# Nanobody mutations at the interface with T4 intron-associated endonuclease 1

The target was intron-associated endonuclease 1 from Enterobacteria phage T4.

Target sequence: MKSGIYQIKNTLNNKVYVGSAKDFEKAWKRHFKDLEKGCHSSIKLQRSFNKHGNVFECSILEEIPYEKDLIIERENFWIKELNSKINGYNIADATFG

Starting nanobody, numbered sequentially along the chain: QVQLQESGGGLVQAGGSLRLSCAASGSLSNAVILGWYRQAPGKQRELVAAITANGNTDYANSVKGRFTISRDNAANTVYLQMNSLKPEDTAVYYCNVKIRRNRFPIDDYWGQGTQVTVSS

Computed backbone of the complex, before any changes:
């Protein structure tokens, strides 16, 4: 129902994964399904999940319309703001599509 | 909902030992992380030791090999054994429990803290 930019935070060390979704809850359910299966697209997040178990908290960073240019801009803003590529679980910058 | 009470702090000589206890008002079996943090005057609160539900432990580099976290689920208690204490370990030590009550959020519970003072 709600769209925008979110984080998945390792509550042990506060490192984050930043993502975007047209439906936050569906996206979060898919993340944990993939992590439980061992096939998540972020090898960094997968390794952390395997090591610590499910110590992760999902939360909304910014609720915005799911519009291509806006989503790309805001996701990249939060990746940079939270340093999630260098000190977190993002592998690459956002690309819509 | 969960109340935490630390005990076992005090004044100790450098090289000595203390054992901190954290008693919970309810079951710790649903905790995703049990931890000890400390805060020295003028410094940010920092993680000292944590144990996750899967049994994995994590320690600050400054305390590795000297401190041991453990849990007793029957007693609803978390312990921190602190050996080879140094003056730089002087701080207020806080117990923290992280509990997942709903699918995605995690709730934090904190104790009031116990003072540890290490004299040289």
């Amino acid at each position: 129902m709600k769209s925008g930019i979110y984080q998945i935070k390792n509550t042990l060390n506060n490192k984050v994964y930043v993502g975007s979704a047209k439906d936050f809850e569906k996206a979060w359910k898919r993340h944990f399904k993939d992590l439980e299966k061992g096939c998540h697209s972020s090898i960094k997040l997968q390794r952390s999940f395997n090591k610590h178990g499910n110590v992760f908290e999902c939360s909304i960073l910014e609720e915005i319309p799911y519009e291509k240019d806006l989503i790309i801009e805001r996701e990249n803003f939060w990746i940079k703001e939270l340093n999630s590529k260098i000190n977190g679980y993002n592998i690459a910058d956002a690309t819509f599509g | 909902q969960v109340q935490l009470q630390e005990s076992g702090g005090g004044l100790v000589q450098a090289g000595g030992s203390l054992r901190l206890s954290c008693a919970a008002s309810g079951s710790l079996s649903n905790a995703v992380i049990l931890g000890w943090y400390r805060q020295a005057p003028g410094k940010q609160r920092e993680l000292v030791a944590a144990i996750t539900a899967n049994g994995n432990t994590d320690y600050a580099n400054s305390v590795k090999g000297r401190f041991t976290i453990s849990r007793d689920n029957a007693a609803n208690t978390v312990y921190l054994q602190m050996n080879s204490l140094k003056p730089e370990d002087t701080a207020v030590y806080y117990c923290n429990v992280k509990i997942r009550r709903n699918r995605f959020p995690i709730d934090d519970y904190w104790g009031q803290g116990t003072q540890v003072t290490v004299s040289s």

All structures and outcomes below were computed, and none was verified by experiment.

## The CDR3 and CDR2 loops

The first design introduced R103M into the starting nanobody, which served as the template (the best design so far). Binder R103, in CDR3, had packed against target K29, placing like charges close together. Carrying R103M, the binder was predicted to bind about as well as the template, which was kept. Methionine still packed on K29 without the charge, suggesting that the repulsion had cost little.

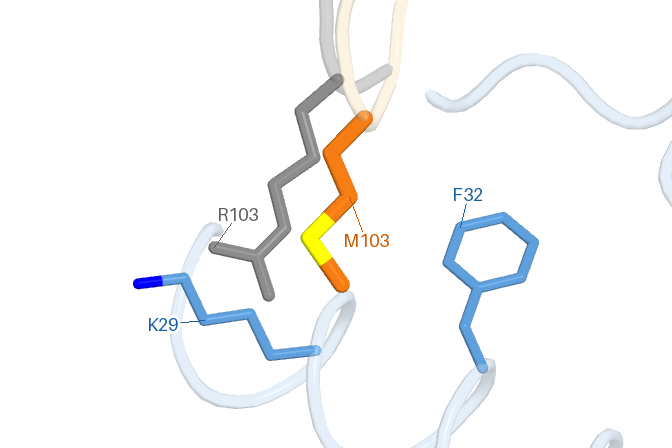
R103M near target K29 and F32, with the old side chain gray, the new one orange and target residues blue. Only one of the repeated predictions is pictured each time, with dashes for its possible hydrogen bonds; the discussion ignores those that don't recur across predictions.

The next design combined N54S in CDR2 with F104Y in CDR3. Binder N54 had hydrogen-bonded to the backbone of target K51. Binder F104 had packed against target W28, K29, F32 and C58, and formed a backbone-to-backbone hydrogen bond with C58. The variant was predicted to associate less readily than the template. Serine lost the K51 bond and only grazed target H52, while tyrosine kept most of the packing but lost K29 and the C58 bond. Either a side chain too short at 54 or an added hydroxyl at 104 could have been responsible.

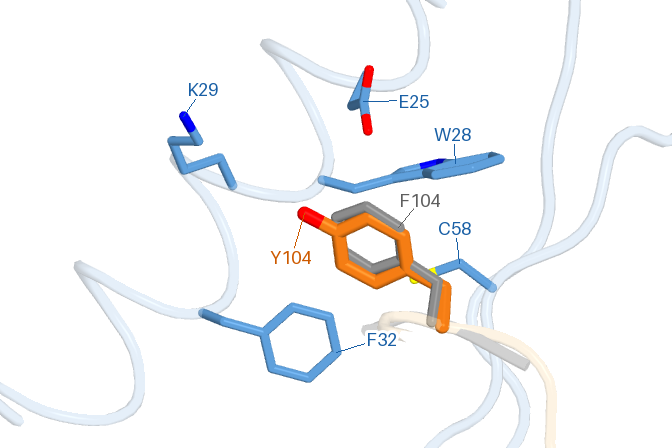
F104Y with target E25, W28, K29, F32 and C58.

T52G and N56H were made together in CDR2, where binder T52 had rested on target V55 and binder N56 had brushed target K51 and H52. The pair was expected to weaken the complex greatly, and no reliable binding pose emerged. Glycine removed the side chain that met V55 and histidine added bulk nearby, but their effects could not be separated.

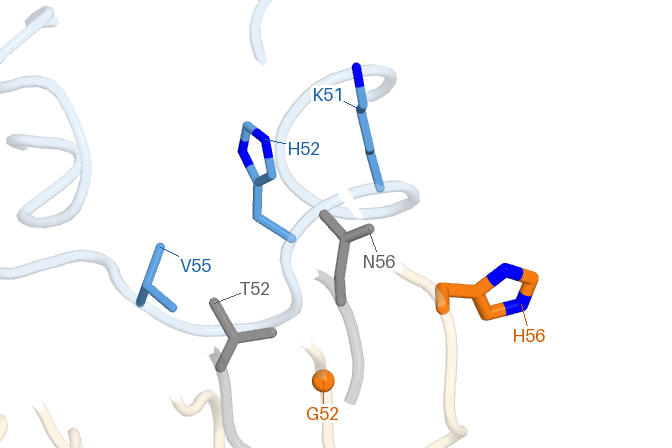
T52G and N56H with target K51, H52 and V55.

## CDR3 along the target strand

R100Y was paired with F104N. Binder R100 had hydrogen-bonded to target N54 and to the backbone of target N54 and F56, and binder F104 had occupied the patch around target W28 and F32. In predicted binding, the template held a large advantage. The variant could not be placed with confidence, plausibly because tyrosine could not reproduce arginine's bonds and a small, polar asparagine could not cover an aromatic surface.

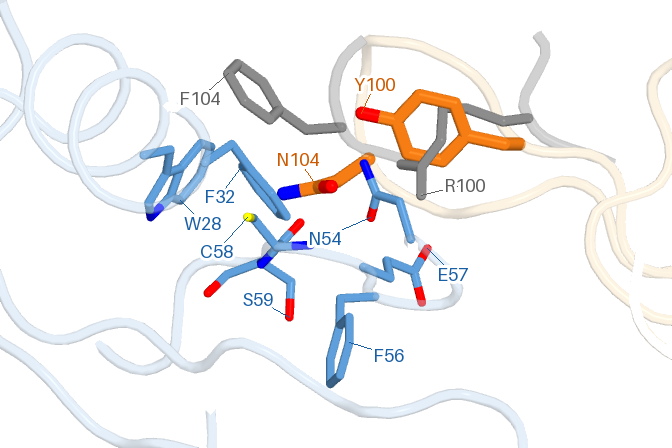
R100Y and F104N overlaid on the template's pose, with target W28, F32, N54 and F56 to S59.

R100W then changed only the arginine that bonded to target N54 and F56. Modelled binding dropped sharply, leaving the pose uncertain. This isolated position 100 as important. Arginine can donate hydrogen bonds in several directions from the end of a flexible chain, which a rigid indole ring probably could not imitate.

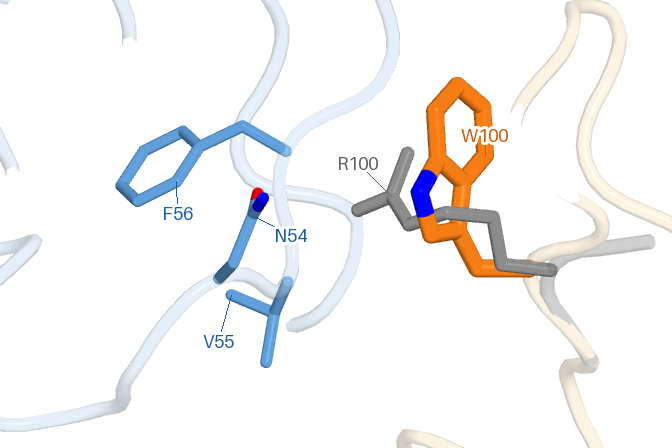
R100W overlaid on the template's pose, with target N54, V55 and F56.

F104K and I106L replaced the ring lying against target W28 and F32 and the isoleucine that packed on target E57 and made a backbone hydrogen bond with it. With both mutations, the binder was predicted to be severely impaired relative to the template, and it had no dependable pose. Lysine would bring positive charge to a largely nonpolar patch beside target K29. Leucine lacks the β-branching that favors an extended backbone, so it may also have contributed.

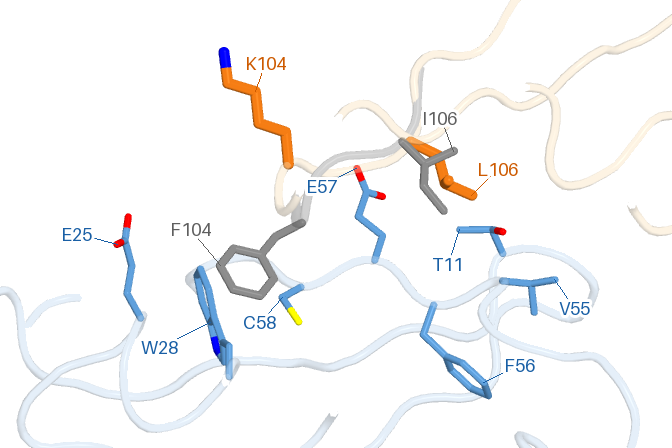
F104K and I106L overlaid on the template's pose, with target T11, E25, W28 and V55 to C58.

## The interface edge at binder positions 56 and 103

N56V altered the CDR2 residue that lightly touched target K51 and H52. This variant was predicted to associate more readily than the template, and it became the new template. Valine made the same marginal contacts, so these did not explain the gain. A compact nonpolar side chain may have suited the aliphatic part of K51 or steadied the binder's loop.

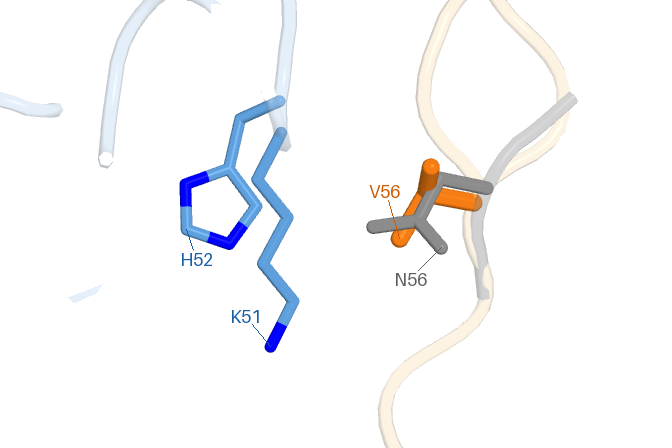
N56V beside target K51 and H52.

V56Q and R103L changed the new valine near target K51 and H52 and the arginine against target K29. Together they were expected to destabilize the complex severely, and the binder's placement became unclear. Position 103 had tolerated methionine, which cast some suspicion on the longer, polar glutamine, although branched leucine was not tested alone.

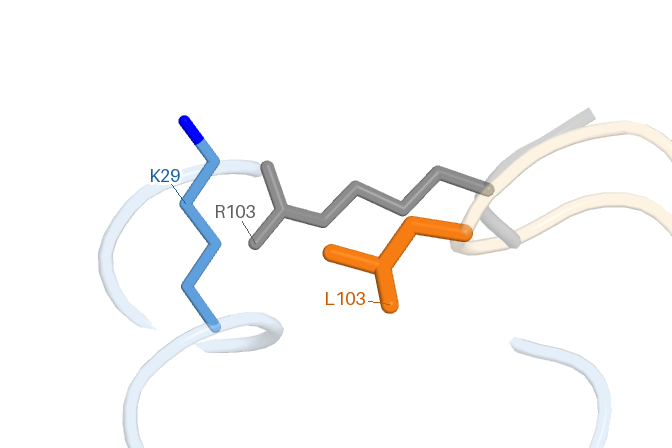
R103L beside target K29.

R103M was revisited in the template containing V56, where binder R103 still lay against the like-charged target K29. The comparison of predicted binding was roughly a tie, and the template was retained. Methionine again preserved the packing, supporting the inference that charge at this position mattered little.

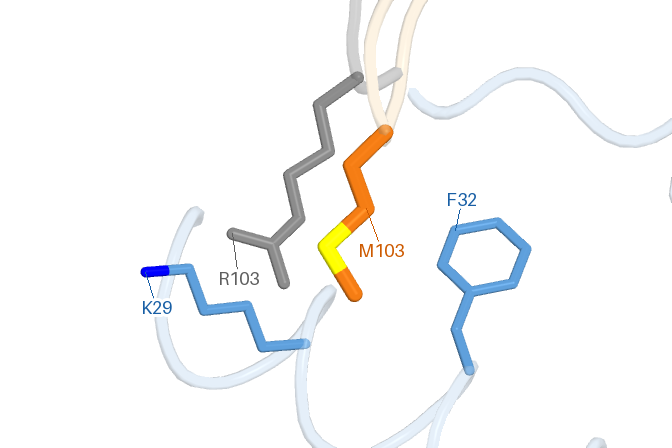
R103M with target K29 and F32.

## Around the target loops at T11–L12 and G53–V55

K98Y and R100Y replaced the CDR3 lysine that packed on target T11 and the arginine bonded to target N54 and F56. Computed binding fell steeply, with no well-defined pose. Given the R100W result, losing the arginine could have been sufficient, so the design revealed little about position 98.

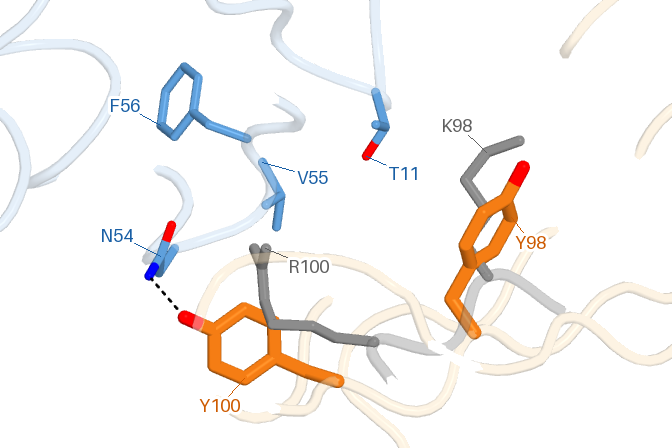
K98Y and R100Y with target T11, N54, V55 and F56.

Another design joined T52L to I106V. Binder T52 had contacted target V55, and in this template binder I106 lay across target V55, F56 and E57 while keeping its backbone bond to E57. Carrying both, the binder was predicted to bind far more weakly than the template and was not reliably positioned. Leucine may have fitted differently against V55, and the shorter valine may have covered less of the strand, but neither mutation was isolated.

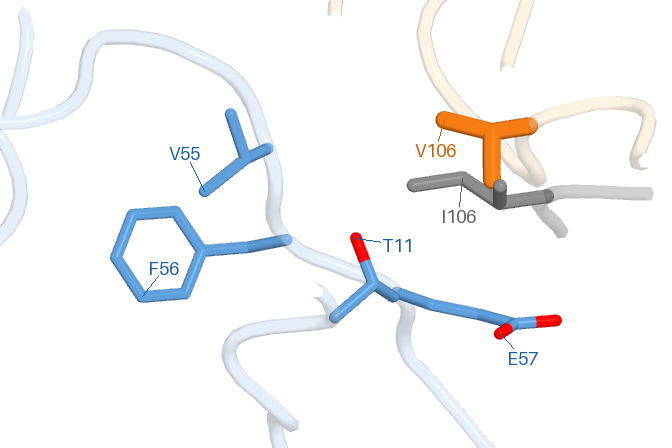
I106V with target T11, V55, F56 and E57.

N54Y replaced the binder asparagine that hydrogen-bonded to the backbone of target K51. The variant was predicted to associate much less readily than the template, and its binding mode was unresolved. A large ring probably could not make the same short-range bond. Serine had also lost that bond, consistent with a need for asparagine's particular reach.

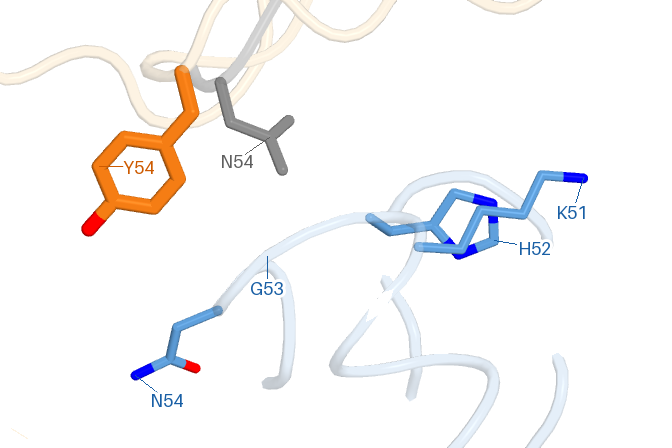
Binder N54Y with target K51, H52, G53 and N54.

I33H changed the CDR1 residue that packed against target L12 and V55. It was expected to weaken the complex substantially, and no trustworthy pose was obtained. Both target side chains are aliphatic, so a flat, polar imidazole was probably a poor substitute for isoleucine.

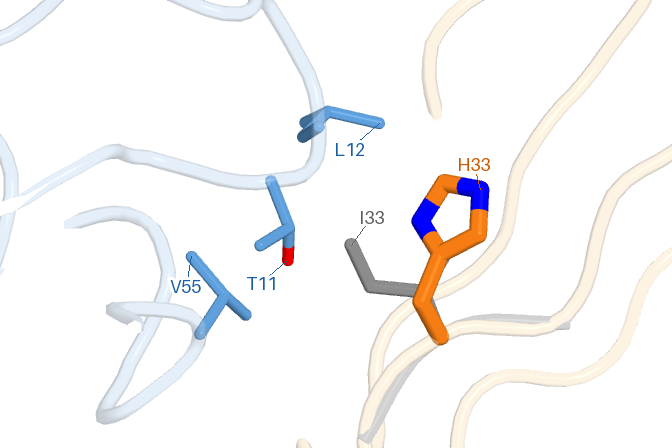
I33H overlaid on the template's pose, with target T11, L12 and V55.

R100F and I106V altered the arginine bonded to target N54 and F56 and the isoleucine lying along target V55 to E57. The predicted advantage went to the template by a wide margin, and the variant's pose was indeterminate. Phenylalanine has no side-chain hydrogen-bond donor, and the result matched those of the other aromatics at 100. Any additional cost of valine remained unknown.

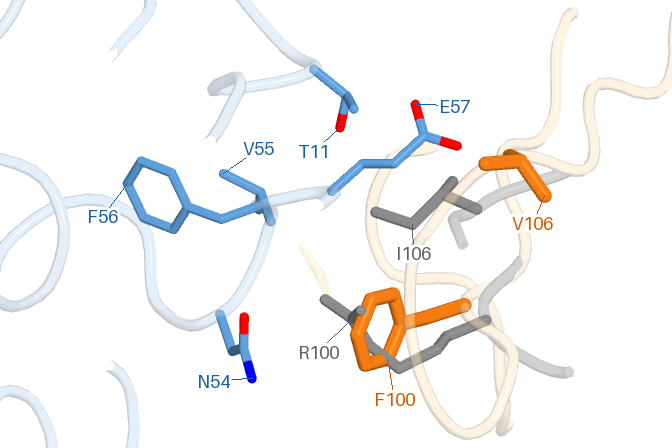
R100F and I106V overlaid on the template's pose, with target T11, N54, V55, F56 and E57.

## Loop backbones and neighboring side chains

A53G in CDR2 was combined with P105S in CDR3. Binder A53 had made no consistent target contact, and binder P105 had only skimmed target E57. Modelled binding rose greatly, and this design became the template. Glycine still made no steady contact and serine remained marginal at E57. Elsewhere, binder V32 gained packing on target V55, and binder R103 no longer packed on target K29. Both mutations allow more backbone freedom and may have let the loops settle better, but neither could be credited individually.

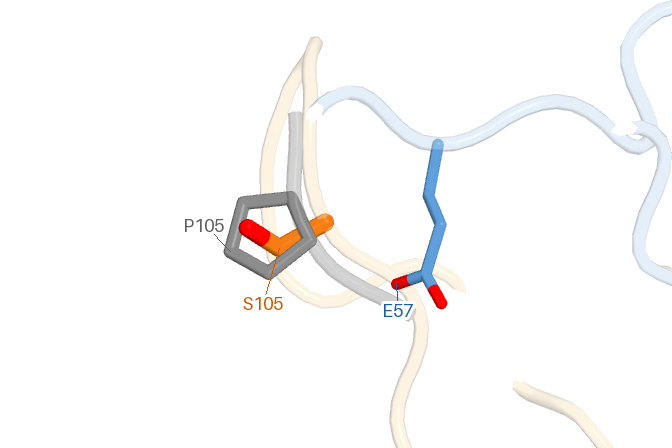
P105S beside target E57.

K98H replaced the lysine that packed on target T11. With this mutation, the binder was impaired in predicted binding relative to the template. Histidine kept the packing and added a hydrogen bond to T11, but binder V56, D58 and I106 lost their packing on target K51, L12 and T11, respectively. The ring may have shifted the binder enough to cost more than the new bond supplied.

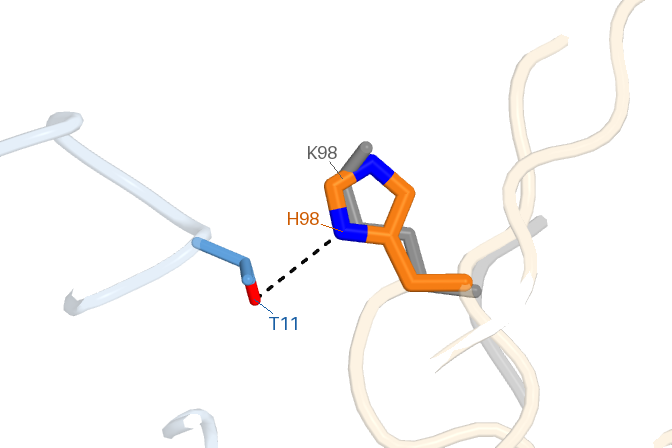
K98H beside target T11.

T52L and K98Y were next combined, changing the binder's contacts with target V55 and T11, respectively. The variant was predicted to associate less readily than the template. Leucine packed on target L12 and H52 instead of V55, tyrosine scarcely reached T11, and binder N54 gained a hydrogen bond to the backbone of target H52. As with K98H, binder V56 lost its packing on target K51 and binder I106 its packing on T11. This suggested that a ring at 98 disturbed the fit, although leucine may have shared the cost.

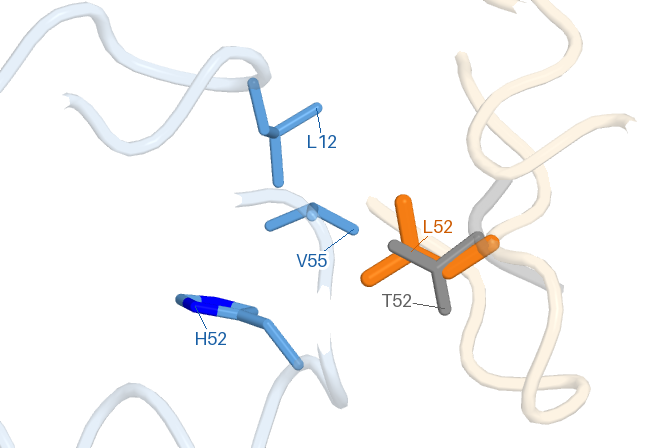
T52L with target L12, H52 and V55.

I106T changed the residue that now packed on target T11, V55 and E57 and made a backbone hydrogen bond with E57. The mutation was expected to weaken the complex greatly. Threonine retained the backbone bond and added a further hydrogen bond to E57, but the packing disappeared. Since threonine is also β-branched, the loss pointed to isoleucine's nonpolar bulk as the important feature.

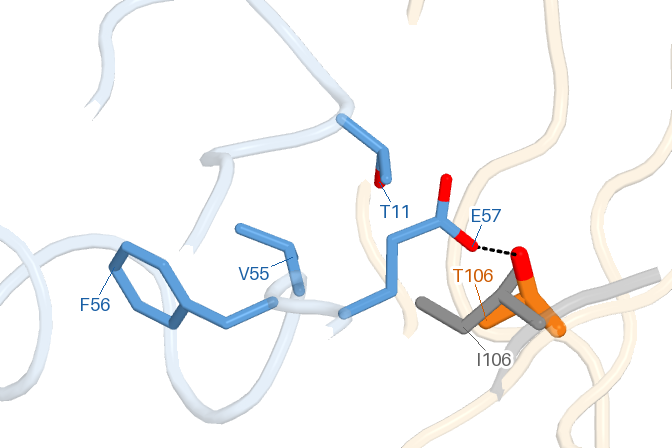
I106T with target T11, V55, F56 and E57.

## The interface as a whole

The best design carried A53G, N56V and P105S. It was predicted to bind far better than the starting nanobody, with a confidently modelled interface.

Final sequence: QVQLQESGGGLVQAGGSLRLSCAASGSLSNAVILGWYRQAPGKQRELVAAITGNGVTDYANSVKGRFTISRDNAANTVYLQMNSLKPEDTAVYYCNVKIRRNRFSIDDYWGQGTQVTVSS

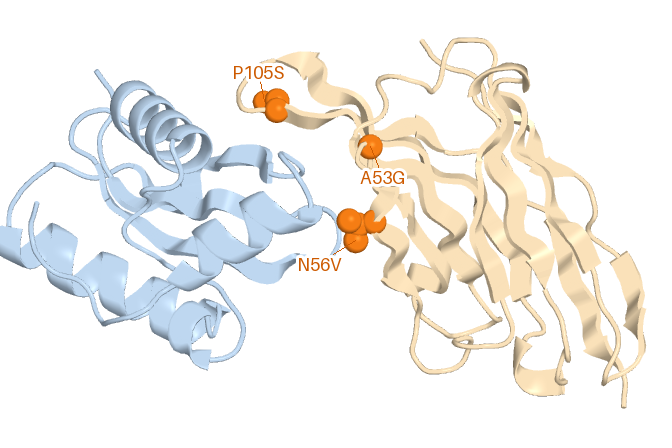
The final complex, with the target pale blue, the binder pale orange and the side chains that differ from the start as orange spheres.

The predictions favored a binder that covered the target's nonpolar surface and hydrogen-bonded to its backbone. Single mutations gave the clearest support for aliphatic side chains at binder 33 and 106, against target T11, L12 and V55. They also supported arginine at binder 100, bonding to target N54 and F56, and asparagine at binder 54, bonding to target K51. Phenylalanine at 104 against target W28 and F32, and threonine at 52 against target V55, appeared worth keeping, although they were changed only in pairs.

Around these positions, the predictions favored valine at binder 56, lysine at 98, and glycine at 53 together with serine at 105, while 103 accepted either arginine or methionine. They disfavored aromatic rings at binder 54, 98 and 100, polar replacements at 33 and 106, and new hydrogen bonds gained at the expense of existing packing.